Engineer: The target is a protein containing a replicative helicase inhibitor G39P N-terminal domain, and our sequence may cover just one domain. The binder is a nanobody.

Target sequence: MITRSDALDIMTAVIAAHPRTAPRWHDDPDAARATADIWAKMFNRHNLAAPDILEAVIVRAADTPQTAPEPGELVAAARQIRQDRASREQGDRDQRALHEAKIDRKIANFAGNFGMEIDGPIR

Starting nanobody: QLQLVESGGGLVQAGGSMRLSCAASGSIFLHRMGWHRQAPGKQRELVAAIEDDGTTYDDSVKGRFTISRDNTKNTVYLQMNSLKVEDTAVYYCARIFRFGRIYLTYWGQGTQVTVSS

The predicted pose of the binder on its target:
């Protein structure tokens, strides 16, 4: 399930990808929380996983860099990413692992452009 | 670009207390922030994290360490009480993004904490 905090992290990725056009959510914390709650509900309505949503942010920014995405665009893109993964992974765990590795490399490239590092699970 | 600058480290006797500070160059309100530590020859490990709706602590520091933040100063704190020699490490402030199984992290430069017996 996507939490409010997960949605806030997705919103921050949108800001990082679209610094000139993304809304200034940080200027109004109560509005940011309300927006994150709505985004979380939208993502959860479709049972979307956060890695697919982050890939949707990255792909959308590469394809249409001029404007920040609406959350519905991220839902549609993330659903397509999930559908493409499911089609390849028809019961084959090795194919699932390969697809996740490809998503991880795209996320690593995105993170590197902004000075972030991929880290393992927090211990 | 976000910058995280730790301060407050140094030498302290076992049983003592110390407060670390992490000044951020931008707003930290609502974000996942954390303190990690790395002892010599060991991997970096999470000590404490704070997010909009709660805090988490490694079991080895529960009841002794407290993470907090001051949003008006864009600063995260780690209050460390009842310090032990095994708490000796470089302590790093982090801004943490979680996307399910994937974590992306900005790291500060680190501040040394040395606990003498």

What is the site like?

Analyst: It combines several helices with a loop near the target's C-terminus, and mixes hydrophobic and charged residues. All structures and outcomes here are model predictions, not measurements. Numbering is sequential along each chain, with no antibody scheme.

Engineer: Suppose L30M/G100W goes into the binder. What happens to binding?

Analyst: It probably weakens sharply. Binder L30 in CDR1 rests against target L8, P29 and R33, while G100 in CDR3 grazes target A50 and P51. The variant has no reliable pose. Tryptophan may be too bulky here, but either mutation could be responsible.

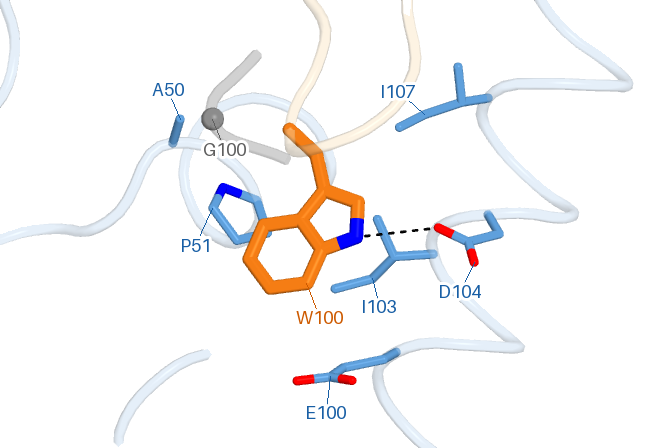
G100W near target A50, P51 and D104, with the old residue gray, the new one orange and the target blue. These views use one predicted model apiece and draw its polar contacts as dashes; the text follows the consensus of the predictions, so the two can differ.

Engineer: Is R101N/Y103P/T105Y an improvement or a regression?

Analyst: A predicted regression. In CDR3, R101 forms a salt bridge with target D104, while Y103 and T105 pair backbone to backbone with target D119 and E117. The variant's placement is uncertain, but proline lacks an amide hydrogen and could disrupt that pairing.

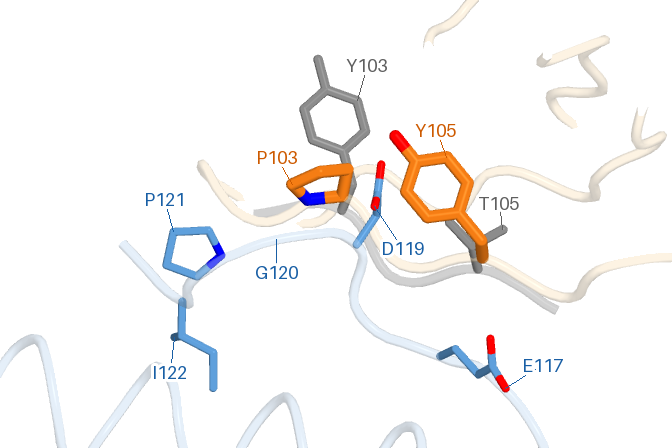
Y103P/T105Y beside target E117, D119 and P121.

Engineer: How does D58R/F97R affect the bound state?

Analyst: It is strongly destabilised in the model, with no dependable pose. Binder D58 in CDR2 only brushes target R123, whereas F97 lies against target D9, T12 and M116. Putting a charge into that packed position is the likelier cause.

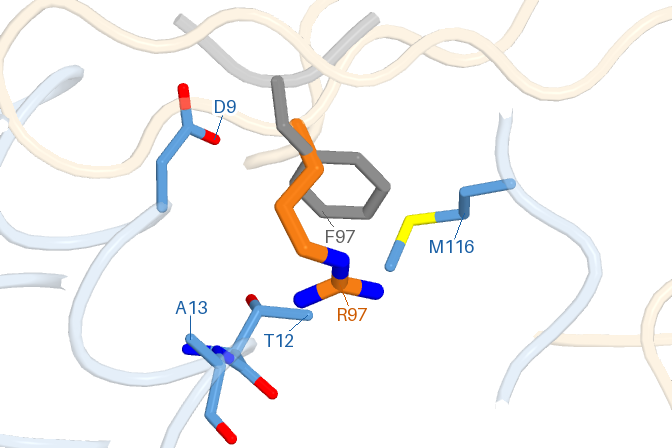
F97R, overlaid on the earlier pose, with target D9, T12 and M116.

Engineer: With G54D/T105S, should we expect improvement?

Analyst: No, expect a steep decline. Binder G54 in CDR2 has no consistent partner, and T105 bonds to target E117 through its backbone, as serine also could. No clear pose emerges, and the contacts don't explain the loss.

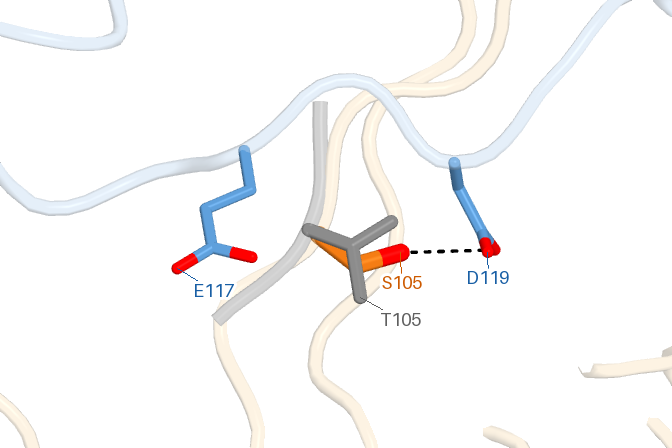
T105S beside target E117 and D119.

Engineer: Is F97Y/F99H favourable or unfavourable for binding?

Analyst: Very unfavourable, by prediction. Binder F99 nestles among target D9, I10, A50 and L54. Both mutations add polarity to packed rings, which may suit these surfaces poorly, though the new contacts are uncertain.

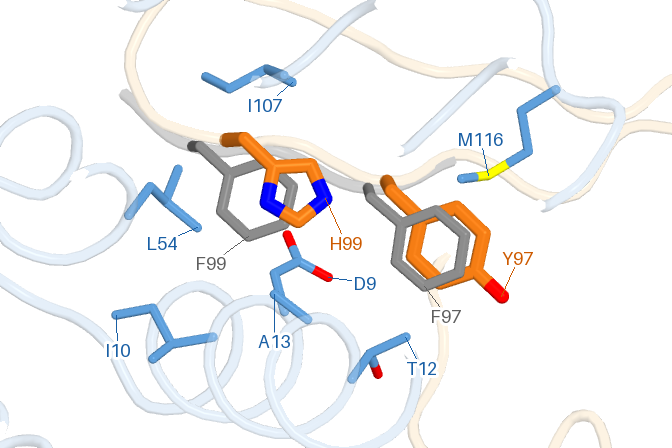
F97Y/F99H among target D9, I10, L54 and M116.

Engineer: Suppose we introduce F29Y/F97S/G100K. What happens?

Analyst: Binding likely becomes much weaker, and the pose is unresolved. Binder F29 leans on target P29 and R33, and tyrosine retains its ring. Serine, however, removes most of the side chain that meets target T12 and M116, and lysine may crowd target P51. This step cannot separate those effects.

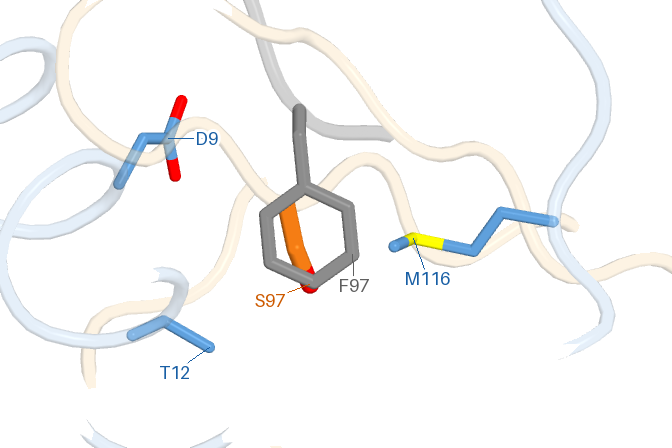
F97S, overlaid on the earlier pose, with target D9, T12 and M116.

Engineer: Does R101N/Y103P improve on the current lead, still the starting design, or regress?

Analyst: It regresses in the prediction, again without a trustworthy pose, so this pair does harm even without T105Y. I suspect proline disturbs the backbone bond to target D119, although the salt bridge to target D104 is also given up.

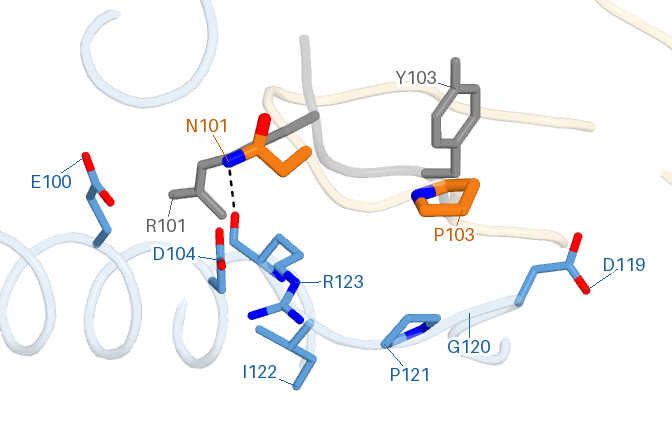
R101N/Y103P near target D104, D119 and I122.

Engineer: What does F29N/T105V do to the bound state?

Analyst: The model has it stabilised, and this becomes the current lead. Binder N29 trades ring packing for a hydrogen bond to target R33. Binder V105 keeps the backbone bond to target E117 and adds packing against D119. Elsewhere, binder D53 gains a hydrogen bond to target S5, while binder L46 and I96 leave target I122. Either mutation could supply the gain.

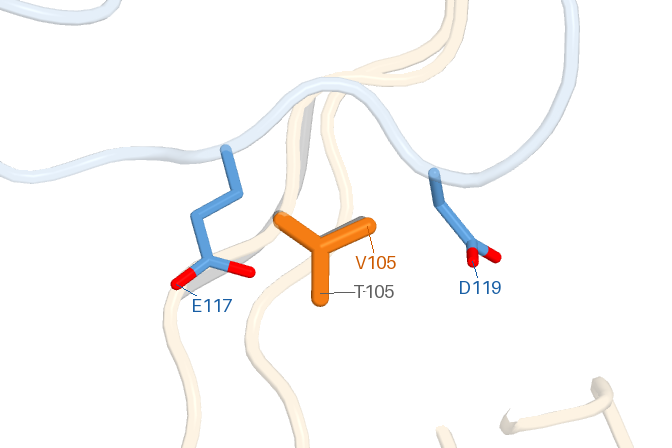
T105V beside target E117 and D119.

Engineer: Should we expect N29M/F99L to improve the binder?

Analyst: No, expect a large drop, with no settled pose. Methionine cannot reproduce asparagine's hydrogen bond to target R33, and leucine may underfill the space binder F99 occupies between target I10, A13, A50 and L54.

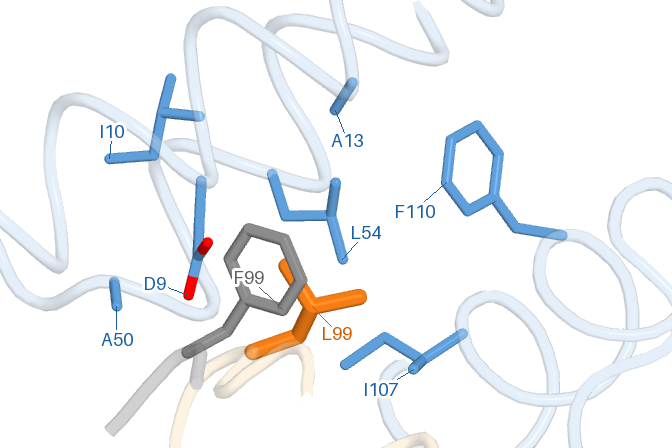
F99L among target I10, A13, A50 and L54.

Engineer: Is I96V/R101S favourable or unfavourable?

Analyst: Favourable in the model, so both mutations carry forward. Binder position 96 only skims target D9 either way. Binder S101 gives up the salt bridge to target D104 and packing on I122 and R123, so those appear dispensable. Binder H31 gains contact with target T12, but N29 loses its hydrogen bond. The contacts don't readily explain the improvement.

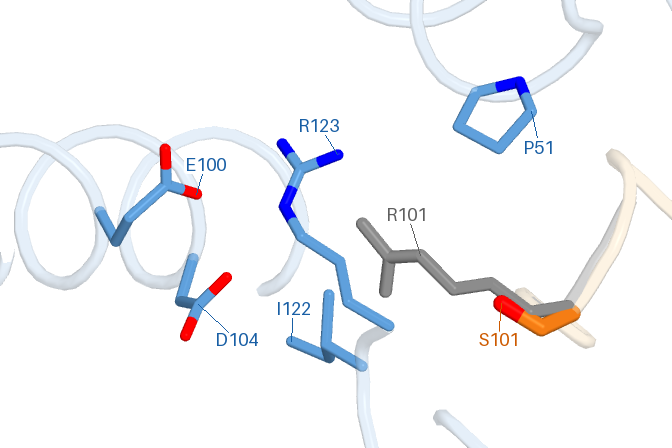
R101S near target D104, I122 and R123.

Engineer: Suppose R98L/I102L/Y103W is added. How does binding respond?

Analyst: It probably falls a long way, and the variant cannot be placed reliably. Leucine cannot keep binder R98's salt bridge to target D6. Binder I102 fits among target P51, L54, I107 and I122, where different branching may matter, and tryptophan adds bulk by the backbone bond to target D119. Any of these could contribute.

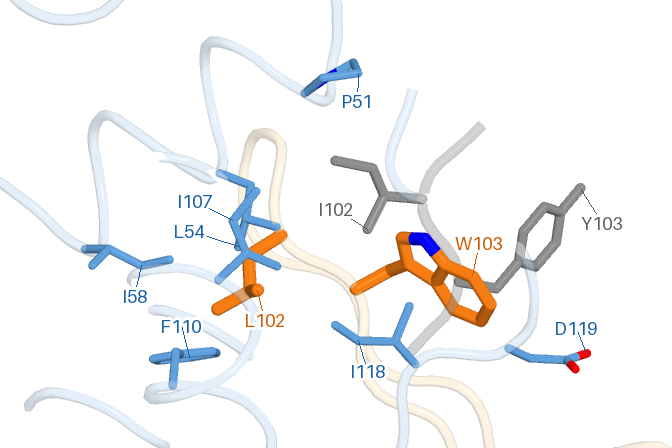
I102L/Y103W, overlaid on the earlier pose, with target P51, L54, I107 and D119.

Engineer: Is R32I/D53G an improvement or a regression?

Analyst: A large predicted regression, with no convincing pose. Binder R32 in CDR1 forms salt bridges with target D6 and D9, and D53 in CDR2 hydrogen-bonds to target S5. Neither replacement has a polar side chain, which probably leaves that helix short of partners.

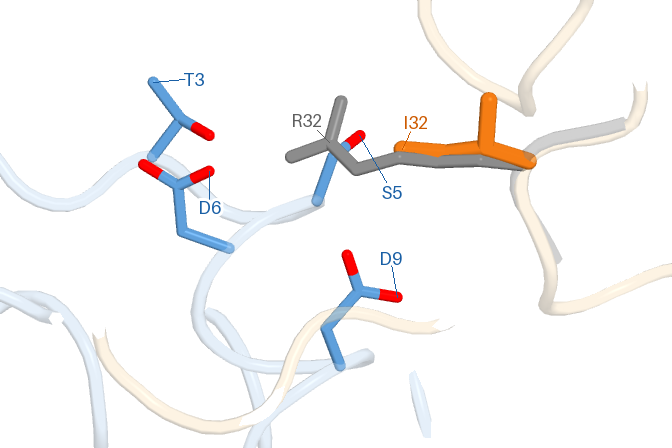
R32I, overlaid on the earlier pose, with target S5, D6 and D9.

Engineer: How would you characterise the impact of H31Q/V96I/F97L?

Analyst: The modelled bound state is stabilised, giving a new current lead. Binder L97 covers target D9, T12 and M116 as phenylalanine does, so a ring seems unnecessary. Binder Q31 loses histidine's contact with target T12, and the restored I96 remains peripheral. Nothing in these contacts clearly accounts for the gain.

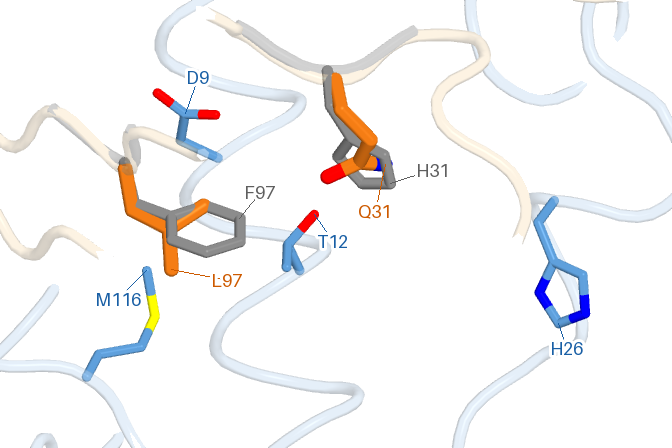
H31Q/F97L near target D9, T12, H26 and M116.

Engineer: If we introduce L97V/F99G, should binding improve?

Analyst: No, expect a severe decline. Binder V97 keeps target D9 and M116 but no longer reaches T12. Binder G99 loses the ring's packing, and I102 slips away from target L54, I107 and I122. That suggests the hydrophobic centre needs side chains large enough to fill it.

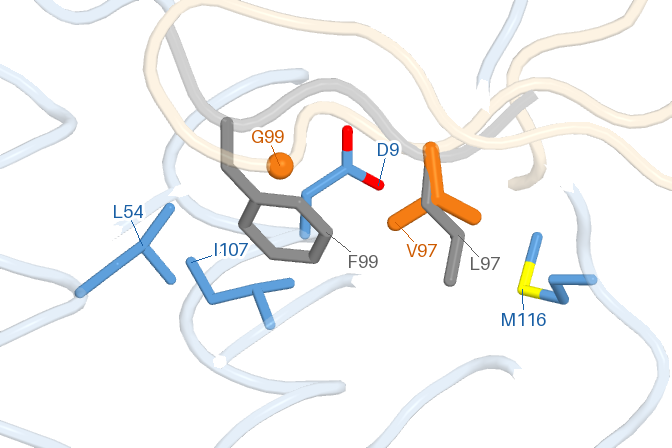
L97V/F99G, with the old binder overlaid on the new pose, near target D9, L54, I107 and M116.

Engineer: Is E51S/G100I favourable or unfavourable?

Analyst: Strongly unfavourable, as computed. Binder S51 retains the hydrogen bond to target S5 but not the packing. Binder I100 now presses on target P51, while F99 loses target D9, I10 and A13. A side chain replacing glycine may displace the neighbouring ring, which would also fit the tryptophan and lysine variants.

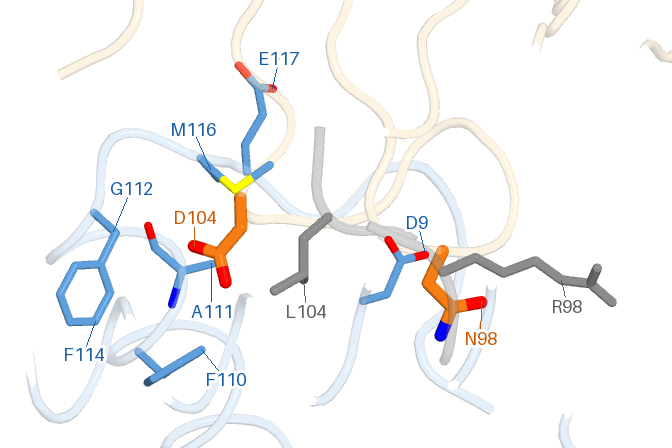
L104D/R98N, overlaid on the earlier pose, with target D9, F110, A111 and M116.

Engineer: Setting E51S/G100I aside, suppose the current lead takes R98N/L104D, the step that precedes it. What happens?

Analyst: Binding probably weakens greatly, with no reliable pose. In the current lead, R98 holds target D9 through a backbone hydrogen bond, which asparagine might keep. Binder L104 sits among target F110, A111, M116 and I118, where burying aspartate's charge is likely costly.

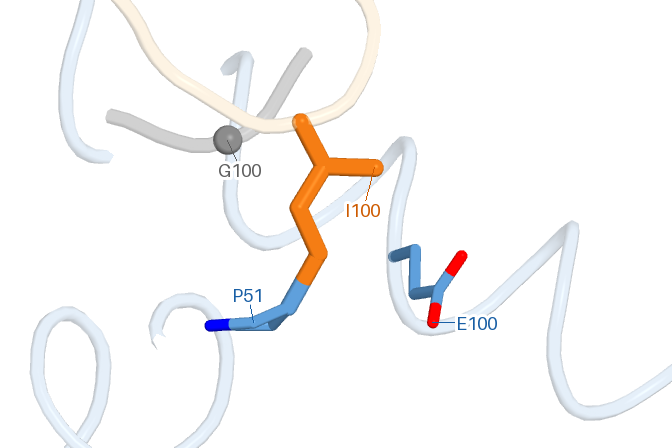
G100I, with the old binder overlaid on the new pose, near target P51 and E100.

Engineer: Is E51D/L104F an improvement or a regression?

Analyst: A predicted improvement, and it becomes the current lead. Binder F104 keeps leucine's partners and also reaches target L54 and I107, plausibly filling the hydrophobic patch better. Binder D51 still bonds to target S5, while D52 adds a backbone bond to S5 and D53 a hydrogen bond to target T3. Both regions change, so neither mutation gets sole credit.

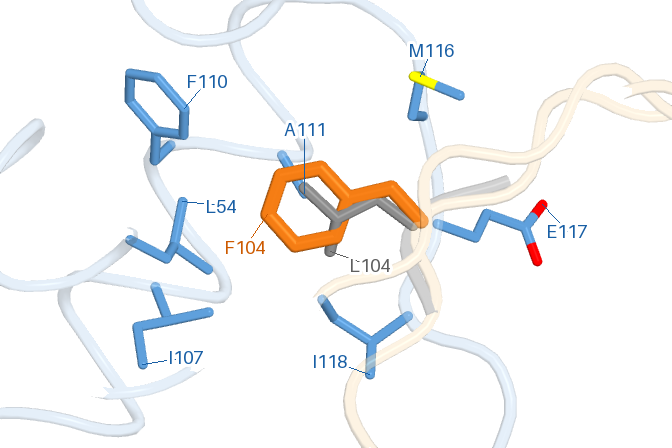
L104F among target L54, I107, F110, M116 and I118.

Engineer: Which design is best overall?

Analyst: That one, carrying F29N/H31Q/E51D/F97L/R101S/L104F/T105V. It is predicted to bind far better than the start.

Final sequence: QLQLVESGGGLVQAGGSMRLSCAASGSINLQRMGWHRQAPGKQRELVAAIDDDGTTYDDSVKGRFTISRDNTKNTVYLQMNSLKVEDTAVYYCARILRFGSIYFVYWGQGTQVTVSS

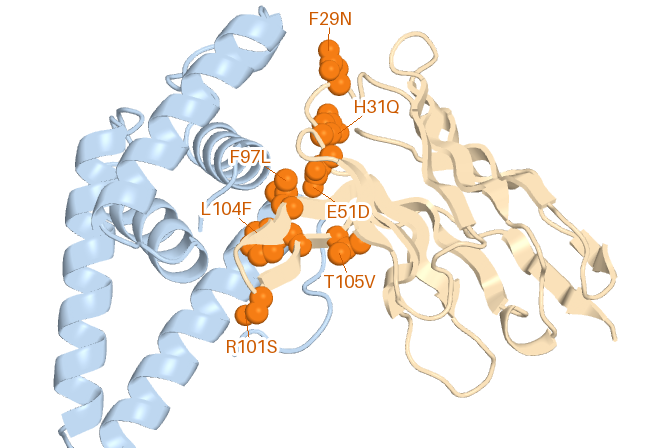
The final complex, with the target pale blue, the binder pale orange and the side chains that differ from the start as orange spheres.

Engineer: What does this target want from a binder?

Analyst: The predictions favour a hydrophobic CDR3 core: L97 against target T12 and M116, F99 against target I10, A13 and L54, I102 against target P51 and I107, and F104 against target F110, M116 and I118. Binder positions 103 and 105 need backbones able to pair with target D119 and E117. Polar partners suit the target's N-terminal region: binder R32 for target D6 and D9, and aspartates at binder 51 to 53 for target T3, R4 and S5.

They disfavour polar or undersized residues at binder 97, replacing F99, bulk at 100, proline at 103, charge at 104 and stripping the polar groups from 32 and 53. Every step changes several residues together, so each of these preferences remains an inference.